Q: The target is the sulfur reduction protein DsrE from unclassified Actinomycetota, or possibly one domain of it.

Its sequence: MPKAIGFVVTHAQDDPEMATLPLMLAIGGMTMDVEPAIVLQGEGVRLAVKGFAETVNAEGLSPLEGLLSAILGAGHKIMVCSPCMETRGIVESDLREGFFIGGAAKVVETMLRCDSFVRY

The starting design, a 73-residue minibinder: SPEDEEYDRLLDERAELLELLKGEPAAPGFPSDVFDDMLDSARKNPPKISAKSLRFAVEFMRDYYERARRAQQ

A model of the two together, with the target as the first chain:
Amino acid sequence: MPKAIGFVVTHAQDDPEMATLPLMLAIGGMTMDVEPAIVLQGEGVRLAVKGFAETVNAEGLSPLEGLLSAILGAGHKIMVCSPCMETRGIVESDLREGFFIGGAAKVVETMLRCDSFVRY
Amino acid sequence: SPEDEEYDRLLDERAELLELLKGEPAAPGFPSDVFDDMLDSARKNPPKISAKSLRFAVEFMRDYYERARRAQQ
């Protein structure tokens, strides 16, 4: 069974460093046969909106969009929290390719299948 | 075998790209600390990572390096 690490990403432009760090760790894991399971919640759901990730830049860290593109380009889909989208007026047609909508049951299922699960 | 030879070439390219990126002033923000443990593990008891993950690592670093160099133009 391949190892998996789950990341809940709860920040975007409100805290670019905390939005970027989990994606950097996901990249690191992918170079070592560790599957990333990424879930966007809270403000983090904005990262899934077309054109938004490009505006999130943490000084001294890799551009977030580049990390996101590498993860998606490797074929990893990213979950977006449905109630968090609703609260922010974000609808499915706003999302870029590579994201899928999930609710609480799907998030819990993801947590249970990961070897580790970390909230950022 | 041809598969083993390809794997060895990817290992060499990974090491070369990592050294270029760590020494290249035009690659600010490259997450070299994310990759540093890989080099340490390879020295003592090299981990057997899949060719898929090794290719991803090489492609990520190559793309990063090329973008950093284009930004200098």

Where is the site?

A: It spans two helical stretches of the target, Met24 to Met32 and Glu65 to Ala74, plus loop residues Asp33 and Gly60 to Pro63. All structures and binding changes here are computed, with no laboratory measurement behind them.

Q: Round 1 makes F30N and S53A. The binder's loop residue Phe30 grazes target Ser62. Its Ser53, in helix 3, rests on Thr31 and Asp33 and hydrogen-bonds to Asp33's side chain and the Met30 and Asp33 backbones. How does predicted binding shift, if at all?

A: Sharply downward, with no reliable pose. Alanine lacks serine's hydroxyl, a plausible cause, though F30N may contribute.

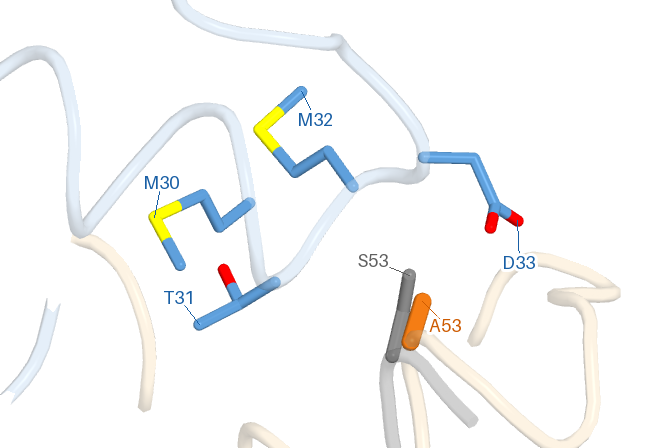
S53A near target Met30, Thr31 and Asp33, with the old side chain gray, the new one orange and target residues blue. Throughout, dashed lines are the polar contacts of just the one model drawn; the discussion ignores those that don't recur across predictions.

Q: Round 2 pairs F30W, at that Ser62 contact, with F35S. Phe35, in binder helix 2, lies against target Thr31. How does affinity change?

A: It is predicted to fall greatly, and the binder's placement becomes uncertain. Serine probably leaves Thr31 less covered, or tryptophan may crowd the loop.

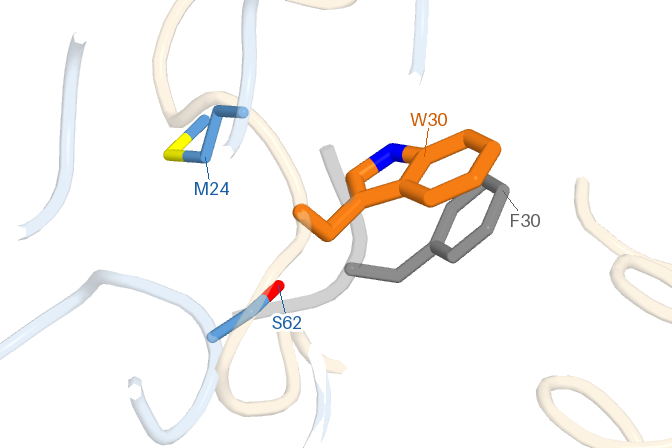
F30W, overlaid on the earlier pose, near target Met24 and Ser62.

Q: Round 3 combines F35S and S53W, both at positions touching target Thr31. Claim: this variant and the starting design are predicted to bind about equally. True or false?

A: False; the variant is modelled to bind far worse, without a dependable pose. Tryptophan seems too large for serine's polar niche, but F35S is also suspect.

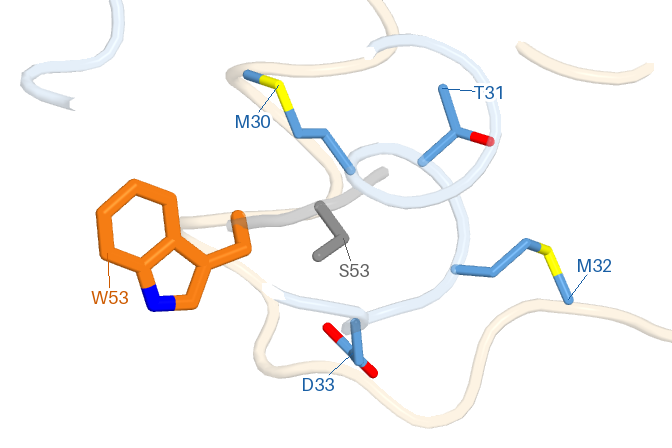
S53W, overlaid on the earlier pose, beside target Met30 to Asp33.

Q: Round 4 brings G29N and V34I. The binder's loop residue Gly29 hydrogen-bonds through its backbone to target Ser62, and Val34, in helix 2, brushes Gly28. Tighter or looser in the prediction?

A: Tighter, and this becomes the running best. Asn29 retains a backbone bond to Ser62 and adds packing on Gly60 and Leu61. Ile34 settles against Gly28, and binder Tyr64 gains a hydrogen bond to Ser62. Both larger side chains plausibly fill empty space, glycine on the target leaving room for close approach.

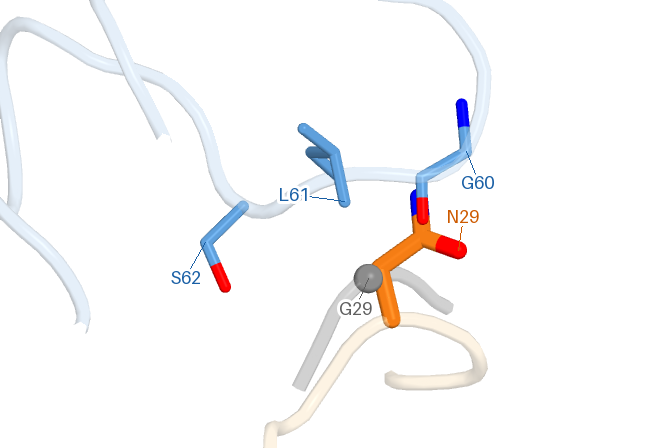
G29N beside target Gly60, Leu61 and Ser62.

Q: Round 5 makes D37H and M38Q in binder helix 2. Asp37 has no lasting contact, while Met38 leans on target Thr31. Would this hurt the predicted grip?

A: No, it would improve it, and both substitutions join the running best. Gln38 hydrogen-bonds to Thr31 and packs against Thr31 and Met32, which His37 grazes. Binder Ile34 reaches Ile27, though Ile49 leaves Met32. Glutamine may suit this spot by offering methionine's reach with a polar tip, but His37 could share the credit.

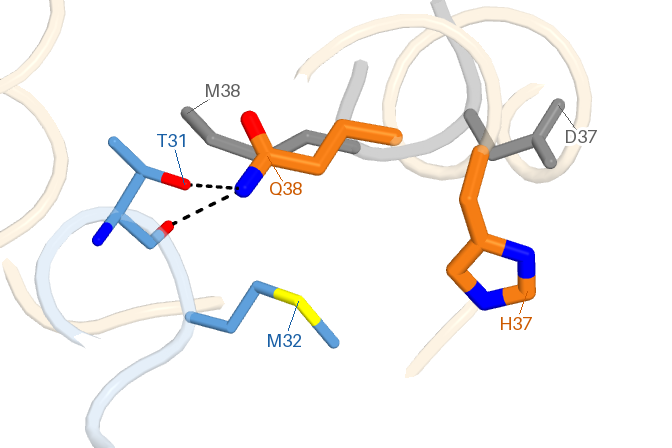
M38Q and D37H with target Thr31 and Met32.

Q: Round 6 tries K48H and F60Y. The binder's loop residue Lys48 skims target Asp33, and Phe60, in helix 3, sits on Ile27, Leu67 and Ala70. Which way does modelled binding shift?

A: Downward, so the running best stands. Both new residues keep the old partners, while packing shuffles elsewhere. The contacts give no clear explanation, though a hydroxyl may be unwelcome on that nonpolar patch.

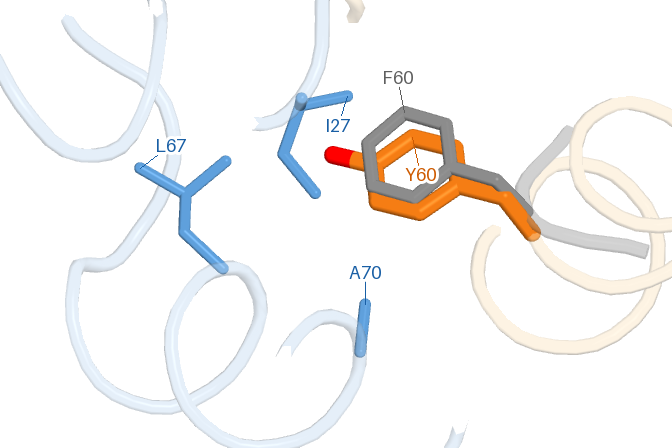
F60Y among target Ile27, Leu67 and Ala70.

Q: Round 7 makes F56Y and Y64L in binder helix 3. Phe56 nestles among target Ile27, Met30, Thr31, Ala70 and Ala74, and Tyr64 touches and hydrogen-bonds to Ser62. What happens to affinity?

A: It is expected to drop steeply, and no convincing pose emerges. Tyr56 would push a hydroxyl into largely nonpolar surroundings, and leucine cannot make Tyr64's bond. Either could be responsible.

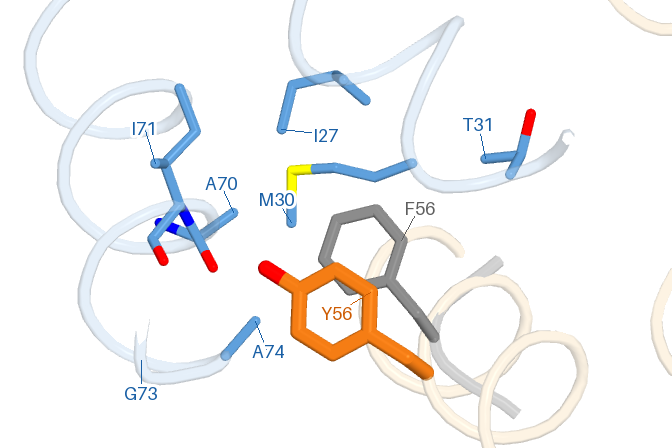
F56Y, overlaid on the earlier pose, among target Ile27, Met30, Thr31, Ala70 and Ala74.

Q: Round 8 has N29A and K52R. Binder Asn29 contacts target Gly60, Leu61 and Ser62; Lys52, in helix 3, has no regular partner. True or false: predicted binding about equals the running best's?

A: False; it is worse. Ala29 keeps Leu61 and the backbone bond to Ser62 but loses Gly60, while Arg52 only brushes Ala74 and His76. Alanine may be too short to cover the target loop.

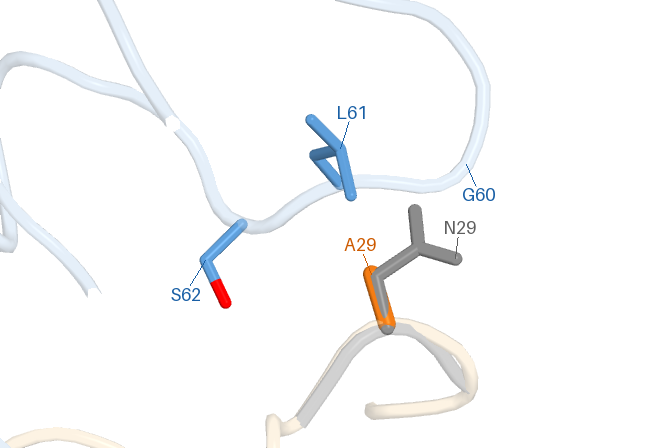
N29A beside target Gly60, Leu61 and Ser62.

Q: Round 9 uses F35Y and F60Y, adding hydroxyls to the binder rings on target Thr31 and on Ile27, Leu67 and Ala70. Is modelled binding tighter or looser?

A: Looser. Tyr35 stays on Thr31, but Tyr60 loses Leu67. Binder Asn29 gives up its Ser62 bond and Ile34 leaves Ile27 and Gly28, although Pro31 and Ile49 gain packing. The hydroxyls may nudge the binder out of its seat.

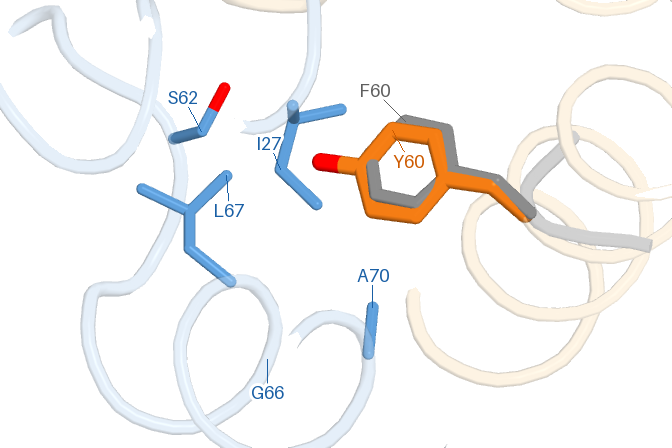
F60Y near target Ile27, Ser62, Leu67 and Ala70.

Q: Round 10 couples F60I, on that same nonpolar patch, with R67H. Arg67, in binder helix 3, just reaches target Gly66. Would the predicted grip suffer?

A: Yes, severely, with no trustworthy pose. Isoleucine is nonpolar but shorter and branched, so it probably cannot replace the flat ring. The effect of R67H is not separable.

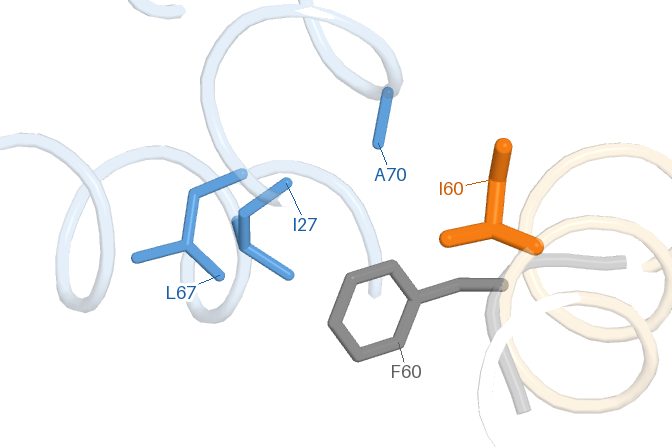
F60I, overlaid on the earlier pose, with target Ile27, Leu67 and Ala70.

Q: Round 11 makes N29Y and I34V. Binder Asn29 lies along target Gly60 to Ser62, and Ile34 presses on Ile27 and Gly28. Does computed binding shift?

A: It shifts downward. Tyr29 preserves asparagine's contacts, but Val34 only skims Met24, Ile27, Gly28 and Thr31, and binder Tyr64 loses its Ser62 bond. This suggests, without isolating it, that isoleucine's extra carbon is useful.

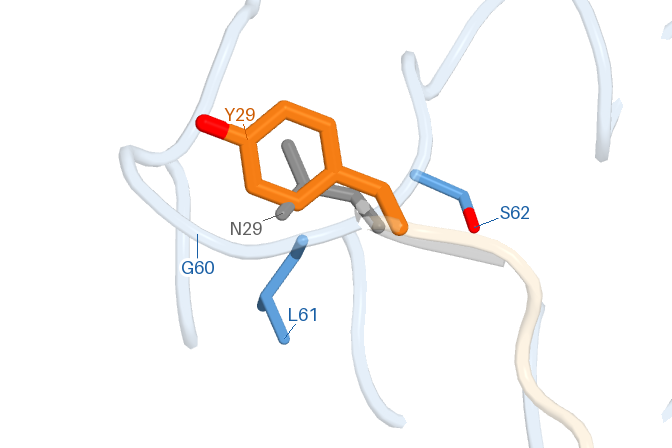
N29Y beside target Gly60, Leu61 and Ser62.

Q: Round 12 pairs K44A with F60L. Lys44, in binder helix 2, makes no stable contact, while Phe60 covers target Ile27, Leu67 and Ala70. How does affinity respond?

A: The prediction lowers it greatly. Leu60 loses Leu67 and hardly reaches Ile27 and Ala70, though binder Ile49 regains Met32. Ala44 also stays clear of the target, so leucine underfilling the patch is the likelier cause.

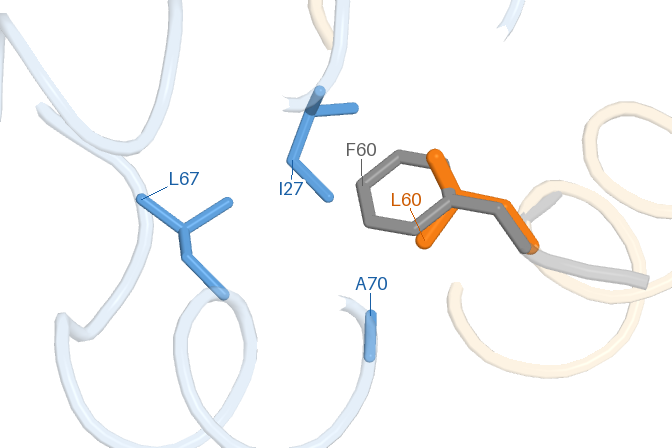
F60L with target Ile27, Leu67 and Ala70.

Q: Round 13 makes S53H and A57S. Binder Ser53 bonds to target Met30 and Asp33, and Ala57, a helical turn along, touches Thr31. Claim: modelled binding stays about the same. True?

A: False; it is much worse. His53 packs on Met30 and Asp33 and hydrogen-bonds to Asp33 and Glu35, but the bonds to the target backbone disappear. Ser57 merely grazes Thr31, and binder Phe56 slips off it. Histidine's bulk may hold the helix away.

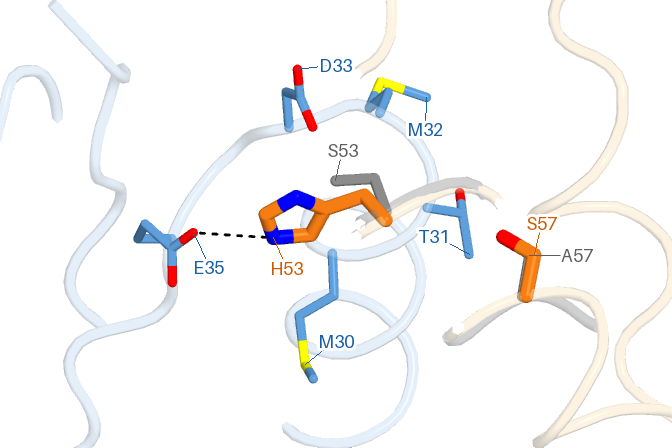
S53H and A57S near target Met30, Thr31, Asp33 and Glu35.

Q: Round 14 combines K48I and S53H. Binder Lys48 lightly touches target Asp33, to which Ser53 hydrogen-bonds. Tighter or looser, as predicted?

A: Far looser, with the pose unresolved. Histidine again looks oversized, and removing a positive charge near Asp33 may add to the cost.

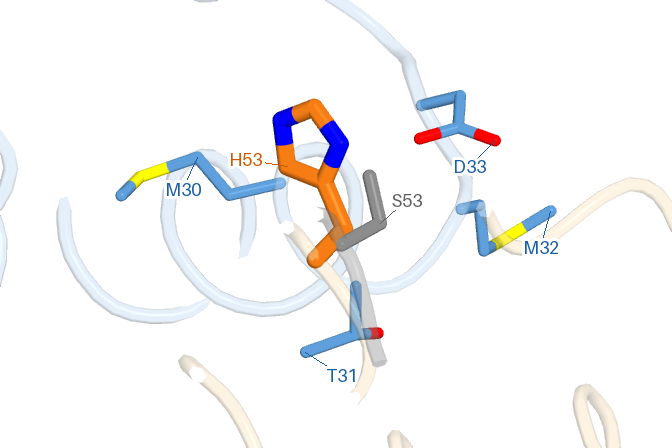
S53H beside target Met30 to Asp33.

Q: Round 15 brings S53D, at the binder's link to target Met30 and Asp33, and R67K, at its faint contact with Gly66. Would these hurt the expected grip?

A: Yes, greatly, and no credible pose remains. R67K conserves charge, whereas Asp53 would face another negative charge at Asp33 and cannot donate hydrogen bonds as serine does. That makes S53D the stronger suspect.

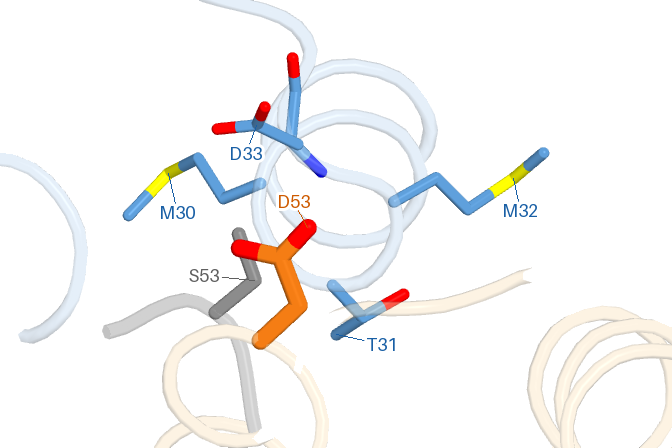
S53D beside target Met30 to Asp33.

Q: Round 16 makes F35I and F60Y. Binder Phe35 rests on target Thr31, and Phe60 on Ile27, Leu67 and Ala70. How does predicted binding shift?

A: Far downward. Ile35 has no consistent contact, and Tyr60 keeps only Ile27. Binder Asn29, Ser53 and Tyr64 lose interactions too. Isoleucine probably falls short of Thr31, compounding whatever the hydroxyl costs.

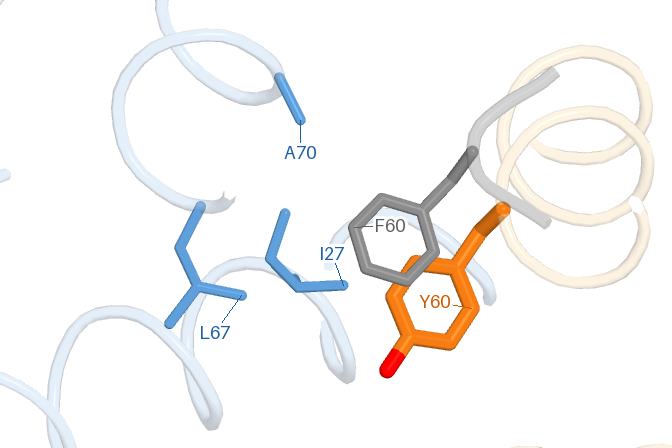
F60Y with target Ile27, Leu67 and Ala70.

Q: Round 17 makes P47G and I49V in the binder loop before helix 3. Pro47 has no persistent contact, and Ile49 brushes target Thr31 and Asp33. How does affinity change?

A: It is predicted to rise, giving a new running best. Val49 packs on Met32, while Gly47 stays out of contact. Binder Ile34 trades Ile27 for Thr31, Ser53 loses packing on Asp33, and Ala57 leaves Thr31. A more flexible, less bulky loop may settle better, but similar shifts accompany round 6's decline, so contacts alone don't explain the gain.

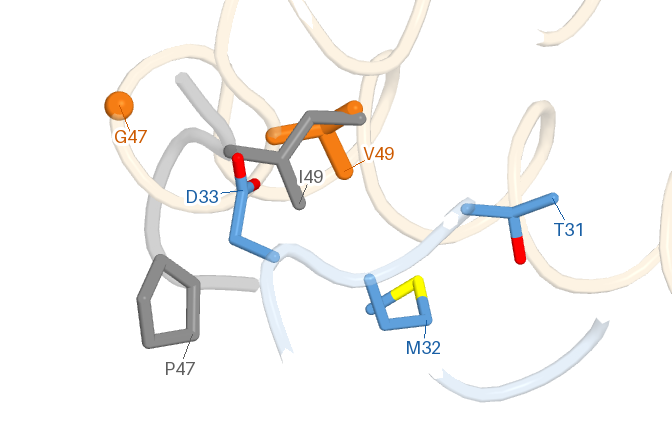
I49V and P47G near target Thr31, Met32 and Asp33.

Q: Round 18 tries A57G and F60L. Binder Ala57 now lacks a steady partner, and Phe60 still covers target Ile27, Leu67 and Ala70. True or false: the variant is expected to bind about as well as the running best?

A: False; it is predicted to bind far worse, with no reliable placement. Leucine probably underfills the patch again, and glycine may destabilize helix 3.

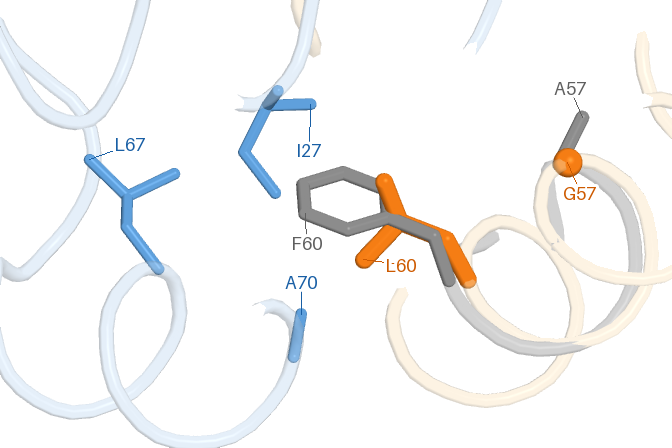
F60L and A57G near target Ile27, Leu67 and Ala70.

Q: Which design is best overall?

A: The one from round 17, carrying G29N, V34I, D37H, M38Q, P47G and I49V. It is predicted to bind far better than the start, with a confidently modelled interface.

Its sequence: SPEDEEYDRLLDERAELLELLKGEPAAPNFPSDIFDHQLDSARKNPGKVSAKSLRFAVEFMRDYYERARRAQQ

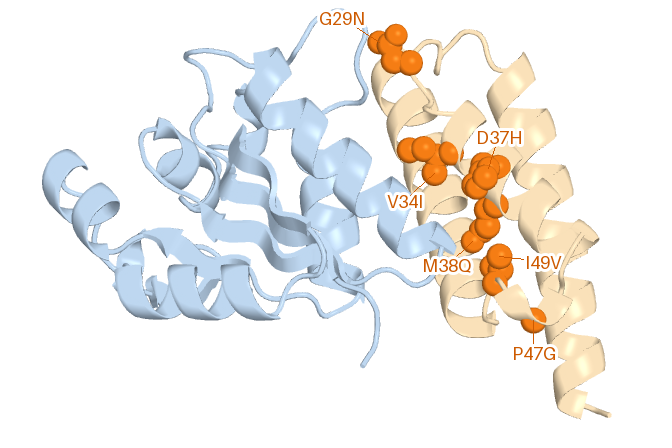
The final complex, with the target pale blue, the binder pale orange and side chains that differ from the start as orange spheres.

Q: What does this target want from a binder?

A: Substitutions come in pairs, so individual preferences are inferred. The predictions favor phenylalanine at binder positions 56 and 60, covering the target's nonpolar surface around Ile27 and Ala70, and at 35, against Thr31. They favor a small hydrogen-bond donor at 53, where serine meets the Met30 and Asp33 backbones and joins binder Ser50 in bonding to Asp33's side chain.

Around that core, they favor Asn29 and Tyr64 along the target's Ser62 loop, Ile34 over Gly28, and Gln38 bonding to the Thr31 backbone. Binder His37, Gln38, Ser41, Lys48 and Val49 gather around target Met32, with Gly47 in the adjoining loop.

They disfavor tyrosine or smaller side chains in place of those phenylalanines, shrinking positions 29 or 34, and bulk, negative charge or loss of the hydroxyl at 53.